Designing a nanobody against a CENP-V/GFA domain protein

A loop tryptophan is the most distinctive residue at this site on the target, a CENP-V/GFA domain-containing protein from Gammaproteobacteria. The site also takes in a cysteine-rich patch, a loop bearing an aspartate and a C-terminal helix.

Target sequence: MHQGRCLCGGVTISTTEPVRDVTACHCGMCQTWGGGPLMAVECKGAAIAIDGEENIVRWQSSAWAERAFCRVCGTHLFYRLRDSDIYEIPAGFFSDEANKRLVSQIYIDNKPGYYSFAEQTPMLTEQDIIALYSSKT

Starting nanobody: ELQLVESGGGLVQAGGSLTVSCAASGFTVSKAIVGWSRQAPGKERELVAYIGSGGSTNYEDTVKGRFTISRDNAKNTLYLQMNSLKPEDTAMYYCARAIPMSDRWDYWGQGTQVTVSG

Here is the predicted structure of the unmutated complex.
Amino acid sequence: MHQGRCLCGGVTISTTEPVRDVTACHCGMCQTWGGGPLMAVECKGAAIAIDGEENIVRWQSSAWAERAFCRVCGTHLFYRLRDSDIYEIPAGFFSDEANKRLVSQIYIDNKPGYYSFAEQTPMLTEQDIIALYSSKT
Amino acid sequence: ELQLVESGGGLVQAGGSLTVSCAASGFTVSKAIVGWSRQAPGKERELVAYIGSGGSTNYEDTVKGRFTISRDNAKNTLYLQMNSLKPEDTAMYYCARAIPMSDRWDYWGQGTQVTVSG
């Protein structure tokens, strides 16, 4: 059981899955939302428990997706597709997890020029991501 | 090799029905969030309907109850059944797939014209 909480403690998310693999999303919406790439871990909704629902603001960021944050402290909680059981949770939300590692970067063709990561990872473009979300597997 | 080919448009009387189709290649329709938008002359393209990878559907308020989005996974084809058509439904109809993590649609086809008279 791995647990994270927002800065004020009003929202807690727990998962039974390992908190380990971090993906960096460089898309423009993530940059605007958080001031940099979204560094997220992927959690299945069936494997998580959320406490403090009354403190969660869910914003419909597109016709098909929502982004969530704590109404009290502003901590970003997750991105998800509305008809998906997958939550993309900022890696720092699980602040006690020591074994996180950057394993991939997405929307690399959208990355601003003022930073680069030293880690050697797969780097997927916008078109790669569109194809991946529309491929059979 | 990505292609989206819209077809099935035409001239129809107000109150009539029409189905437009979108044949896709280069990706799998059932794995994507796919939808229909339309653009009337002099207006911005607007979302009409979409279907998520899990099968849930969503419709713009002005078409609810009249339009039905569906897909045929064996043919890799998206459909929009349009009933009770009105002159204000006259537009070029485009299919597209969602760009995840954004609010944008990825368009590749020329569209198919639907014209509602009367």

Numbering is sequential along each chain and follows no antibody scheme. At the start, the binder's CDR1 lies near target S134, its CDR2 meets A63, W64 and D83, and its CDR3 stretches from W64 to the helix. All structures and binding outcomes here are computational estimates, and none has been measured. Each candidate mutates the best binder so far, called the incumbent, and is compared with it.

1. Problem: Binder M101 rests against target C25, Y79 and Y107, with backbone hydrogen bonds to R67 and Y79, while binder S102 grazes target M29, S62 and W64. What do M101->P and S102->A do? Solution: Predicted binding is reduced, and the starting design stays. The candidate cannot be placed reliably. Proline has no backbone NH and restricts loop shape, which may disturb the hydrogen bonds.

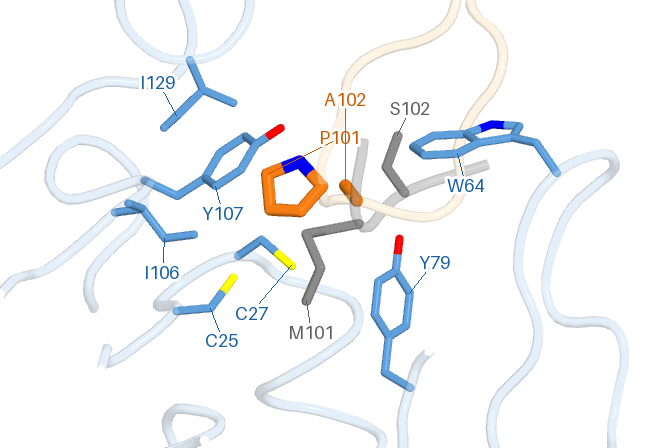
M101->P and S102->A are shown with old side chains in gray, new ones in orange and target residues, including C25, W64 and Y79, in blue. The close-ups each come from a single predicted structure, whose polar contacts are dashed; the discussion ignores those that don't recur across predictions.

2. Problem: In CDR3, A98 contacts target W64, and I99 contacts target Y107, E126 and I130. How does a candidate with A98->G and I99->L fare? Solution: It ranks better and becomes the incumbent. G98 only brushes target W64, and L99 keeps target E126 and I130. Binder S102 gains contact with target Y107 and binder D103 a hydrogen bond to target S61, although contacts with target S134 are lost. The pair may let the loop settle more closely into the site.

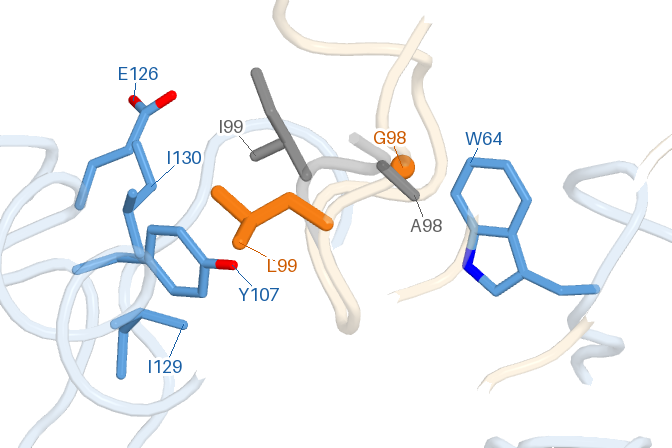
A98->G and I99->L appear with target W64, Y107, E126 and I130.

3. Problem: G52 in CDR2 skims target D83, and S102 in CDR3 lies against target Y107. What follows from G52->K and S102->L? Solution: The modelled interaction gets much weaker, so neither is kept. No dependable arrangement emerges. Both mutations add bulk, and crowding could outweigh any attraction between lysine and aspartate.

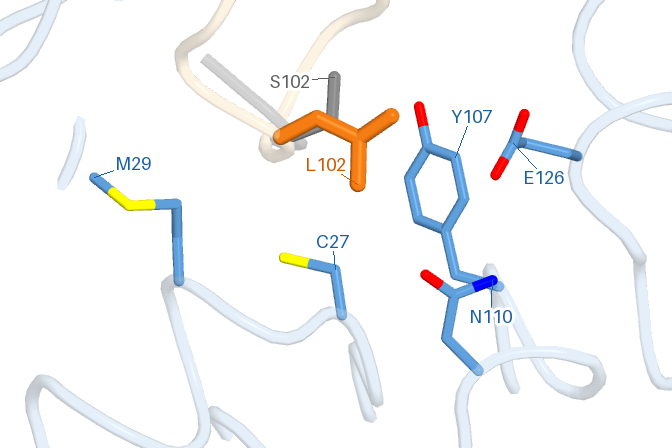
S102->L is drawn with target C27, M29 and Y107.

4. Problem: In CDR1, T28 lightly touches target S134, and I33 sits against target W64. What is the effect of T28->L with I33->Y? Solution: This candidate ranks far worse and is dropped. Its position on the target is uncertain, so contacts offer no explanation. Tyrosine may be too large beside the tryptophan.

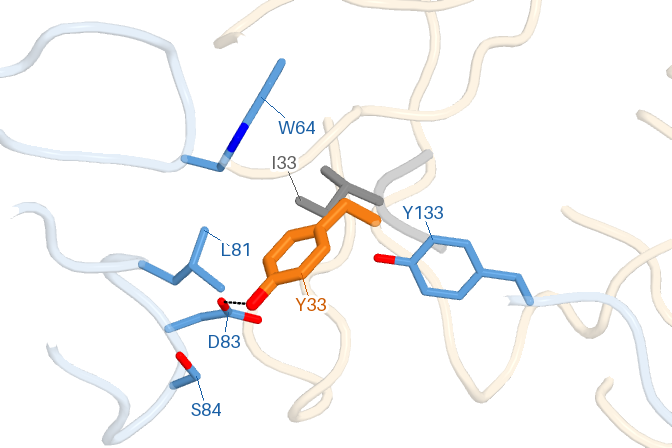
I33->Y is seen with target W64, L81 and D83.

5. Problem: Binder I33 contacts target W64, while binder P100 meets target Y133 and hydrogen-bonds through its backbone to target Y107. What about I33->L and P100->A? Solution: The pair is computed to be strongly unfavorable, and the incumbent stands. The model finds no convincing fit. Losing proline may loosen CDR3, or leucine's different branching may suit W64 poorly.

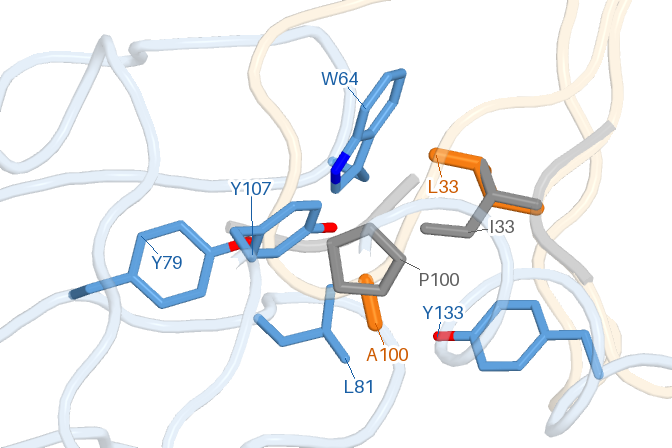
I33->L and P100->A are laid onto the earlier design's pose, with target W64, Y107 and Y133.

6. Problem: In CDR3, L99 leans on target E126 and I130, and W105 on target W64. How do L99->G and W105->S compare? Solution: Predicted binding is greatly reduced, and both are discarded. The binding geometry is unresolved. Removing these large side chains probably costs nonpolar contact with both the helix and the tryptophan.

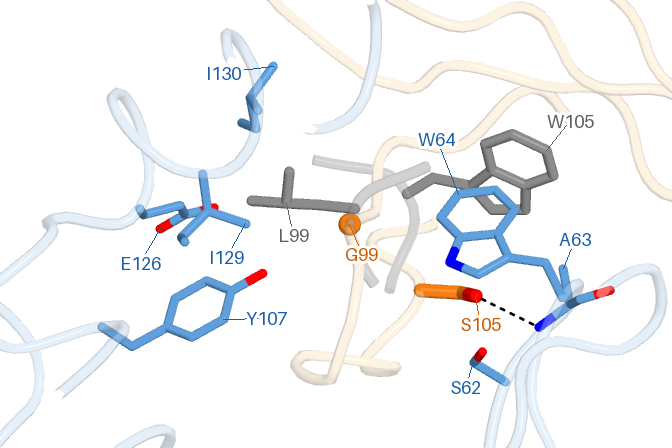
L99->G and W105->S are pictured with target W64, E126 and I130.

7. Problem: F27 in CDR1 contacts target S134, and S102 in CDR3 contacts target Y107. What happens with F27->Q and S102->A? Solution: Predicted binding is improved, and both mutations carry forward. Q27 lies against target A131, while A102 keeps target Y107 and adds C27. A small nonpolar side chain plausibly suits those neighbors, though its share of the gain is not isolated. The result also points to proline as the likelier difficulty in candidate 1.

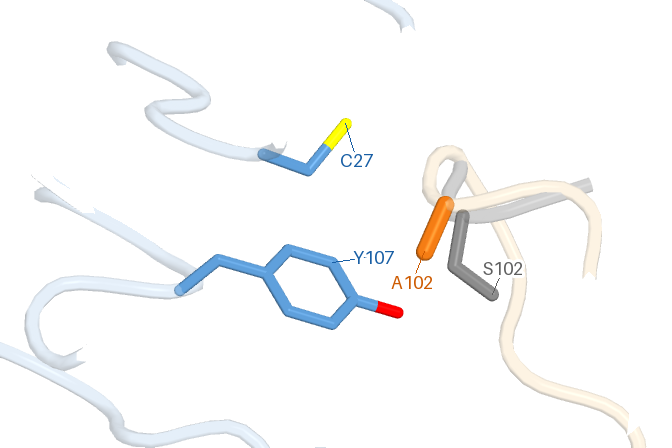
S102->A is shown with target C27 and Y107.

8. Problem: The backbone of binder G54 hydrogen-bonds to target D83. Binder M101 contacts target C25, L38, Y79 and E88, with backbone bonds to R67 and Y79. What do G54->H and M101->P bring? Solution: The candidate ranks worse and is set aside. The nanobody docks differently, with H54 bonding to target N110 and P101 against target C25, C27, C30 and Y79. The old backbone bonds at both positions are gone, which suggests that they help orient the binder.

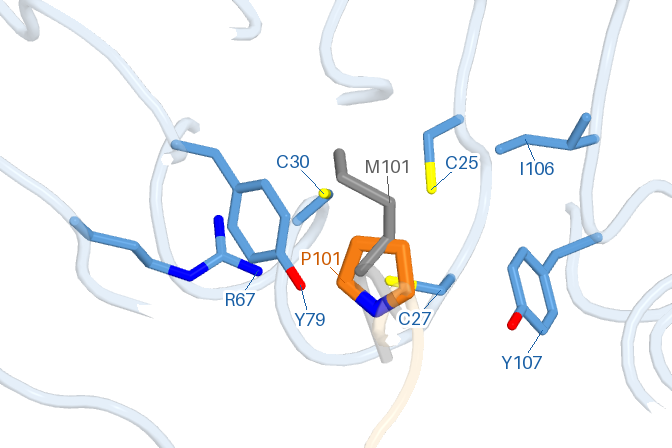
M101->P appears with target C25, C27, C30 and Y79.

9. Problem: Binder Q27 touches target A131, and binder M101 has the same neighbors around target Y79 as before. What if Q27->F accompanies M101->P? Solution: The pair is predicted to weaken binding greatly and is rejected. F27 meets target Y133, and binder P100 gains target L81. P101 contacts target C25, Y79, I106 and Y107 and retains the bond to R67, but loses L38, E88 and the bond to Y79. Proline's short reach and missing NH are likely causes.

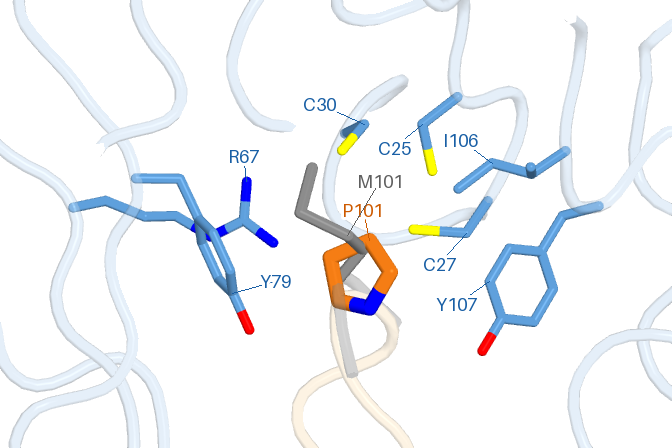
M101->P is drawn with target R67, Y79, I106 and Y107.

10. Problem: Binder Q27 rests on target A131, and binder L99 on target I130. What comes of Q27->F and L99->I? Solution: The modelled interaction becomes far weaker, leaving the incumbent in place. No trustworthy complex is predicted. Since phenylalanine is tolerated in candidate 2, the likelier cause is isoleucine, whose branch near the backbone may fit the altered CDR3 poorly.

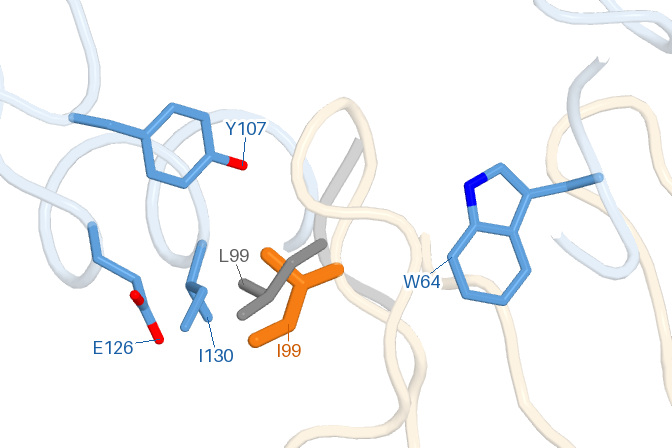
L99->I is seen with target W64, Y107, E126 and I130.

11. Problem: Binder Q27 contacts target A131, while R97 in CDR3 lies against target I130 and hydrogen-bonds to its backbone. How do Q27->F and R97->L fare? Solution: They are computed to be favorable, giving a new incumbent. F27 and L97 both contact target I130. The binder's own Y107 joins them and hydrogen-bonds to target E126, while binder D103 loses a bond to target S62. A nonpolar cluster around I130 probably more than repays the lost bonds.

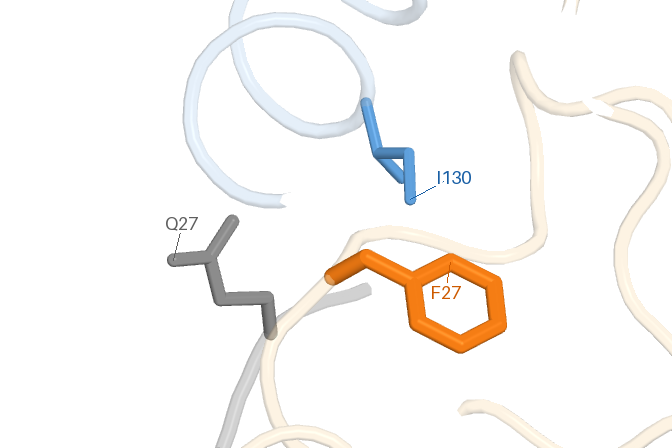
Q27->F is shown with target I130, the old binder laid onto the new pose.

12. Problem: Y50 in CDR2 touches target A63 and bonds to its backbone. D103 in CDR3 contacts target M29, S61, S62 and Y79, with hydrogen bonds to S61, W64 and Y79. What results from Y50->R and D103->F? Solution: Predicted binding is sharply reduced, and neither is adopted. The placement is unreliable. Phenylalanine cannot reproduce the aspartate's hydrogen bonds, a plausible cause, although arginine may contribute.

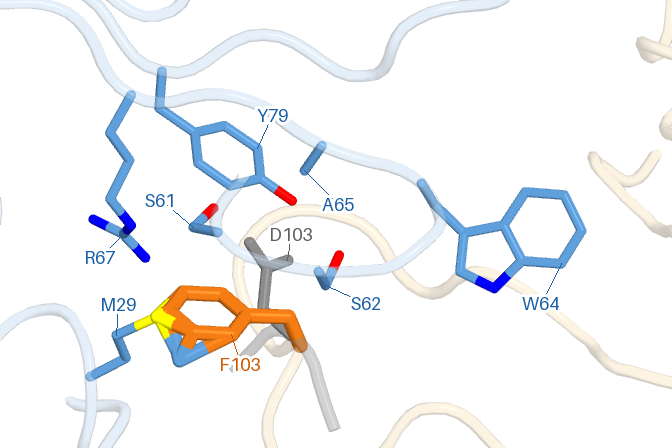
D103->F is pictured with target S61, S62, W64 and Y79.

13. Problem: Binder G52 grazes target D83, and binder Y107 bonds to target E126 and covers I130. What do G52->A and Y107->M do? Solution: The candidate ranks far worse, so the incumbent remains. M107 makes no consistent contact. A52 touches target D83, but binder S53 and G55 lose their bonds to target S84 and D83, respectively. These losses appear to outweigh binder D103's new hydrogen bond to target S62 and salt bridge with R67.

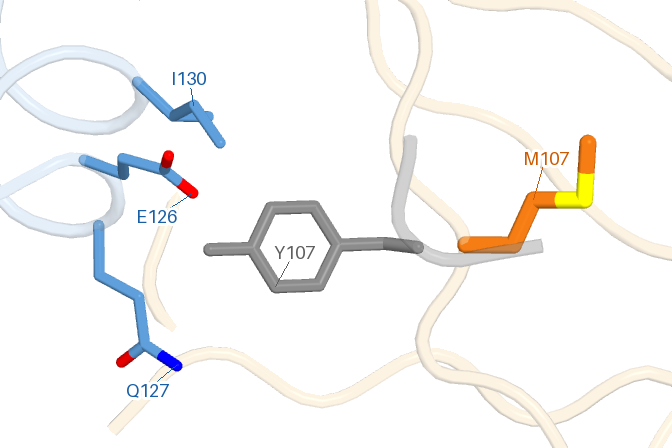
Binder Y107->M appears with target E126, Q127 and I130.

14. Problem: Binder S56 bonds to target D83 through both backbone and side chain, and binder P100 bonds to target Y107 and contacts Y133. What follows from S56->G and P100->H? Solution: The pair is predicted to weaken binding substantially and is not retained. G56 scarcely reaches target D83. H100 keeps the backbone bond but trades target Y133 for Y79 and L81. Binder S53, G55 and D103 each lose a hydrogen bond, despite new contacts from binder D103 and W108. Both loops may be less well held in shape.

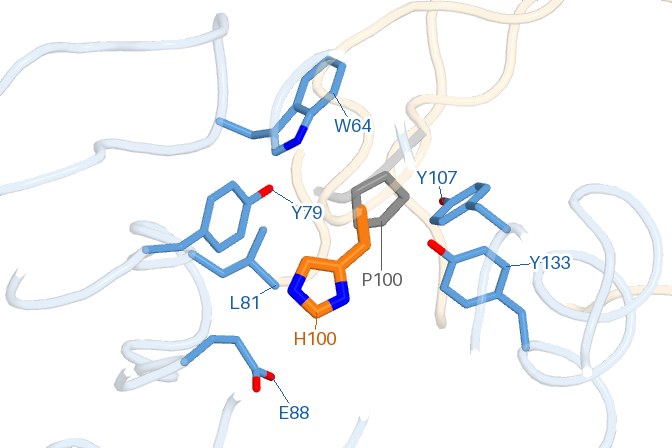
P100->H is drawn with target Y79, L81, Y107 and Y133.

15. Problem: In CDR2, S53 hydrogen-bonds to target S84, and the G54 backbone to target D83. What is the effect of S53->F and G54->D? Solution: The modelled interaction gets weaker, and the incumbent holds. F53 reaches target L81 and Y133, but D54 brings a negative charge close to target D83. Backbone bonds from CDR2 to D83 disappear, as does binder Y107's bond to target E126. Repulsion and lost bonds probably outweigh new polar contacts from binder T28 and D103.

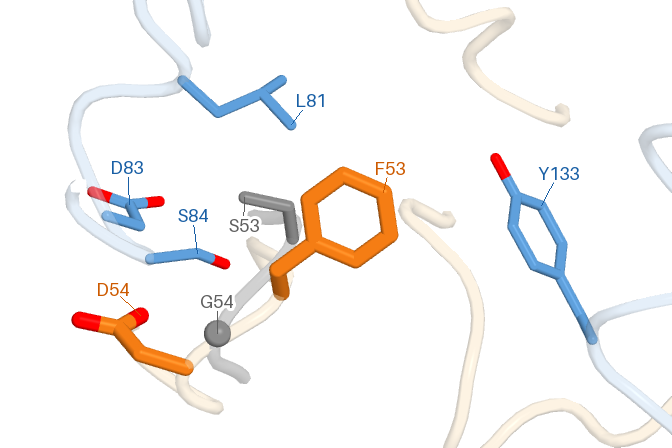
S53->F and G54->D are shown with target L81, D83, S84 and Y133.

The best design overall is candidate 11, which ranks far better than the start. It carries R97->L, A98->G, I99->L and S102->A, with position 27 back at phenylalanine.

Final sequence: ELQLVESGGGLVQAGGSLTVSCAASGFTVSKAIVGWSRQAPGKERELVAYIGSGGSTNYEDTVKGRFTISRDNAKNTLYLQMNSLKPEDTAMYYCALGLPMADRWDYWGQGTQVTVSG

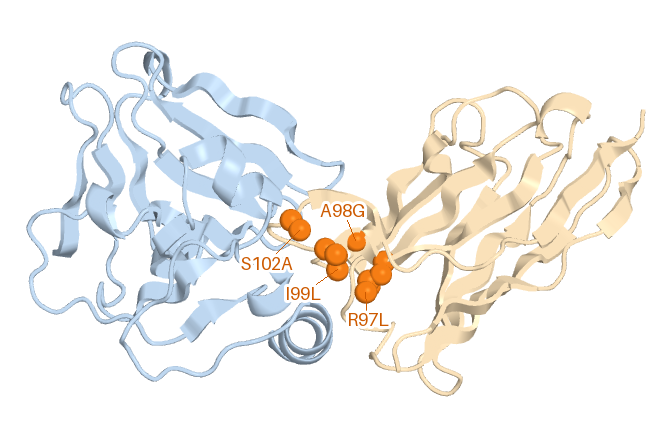
The final complex has the target in pale blue, the binder in pale orange and the side chains that differ from the start as orange spheres.

What does this target want from a binder? Because the mutations come in pairs, preferences at single positions are inferences. The predictions favor nonpolar cover for target I130 from binder F27, L97, L99 and Y107, with binder Y107 and R104 making polar contacts to target E126. They also favor keeping binder I33 and W105 against target W64, with glycine at 98 nearby, and binder Y50 bonded to target A63.

In the middle of CDR3, the favored residues are a rigid P100, a long and flexible M101 whose backbone bonds to target R67 and Y79, a small A102 and a hydrogen-bonding D103. In CDR2, small glycines and serines at 52 to 56 suit target D83 and S84. The predictions argue against proline at 101, bulk at 52 or 102, a nonpolar ring at 103, negative charge beside target D83, and trimming the side chains that cover target W64 and I130.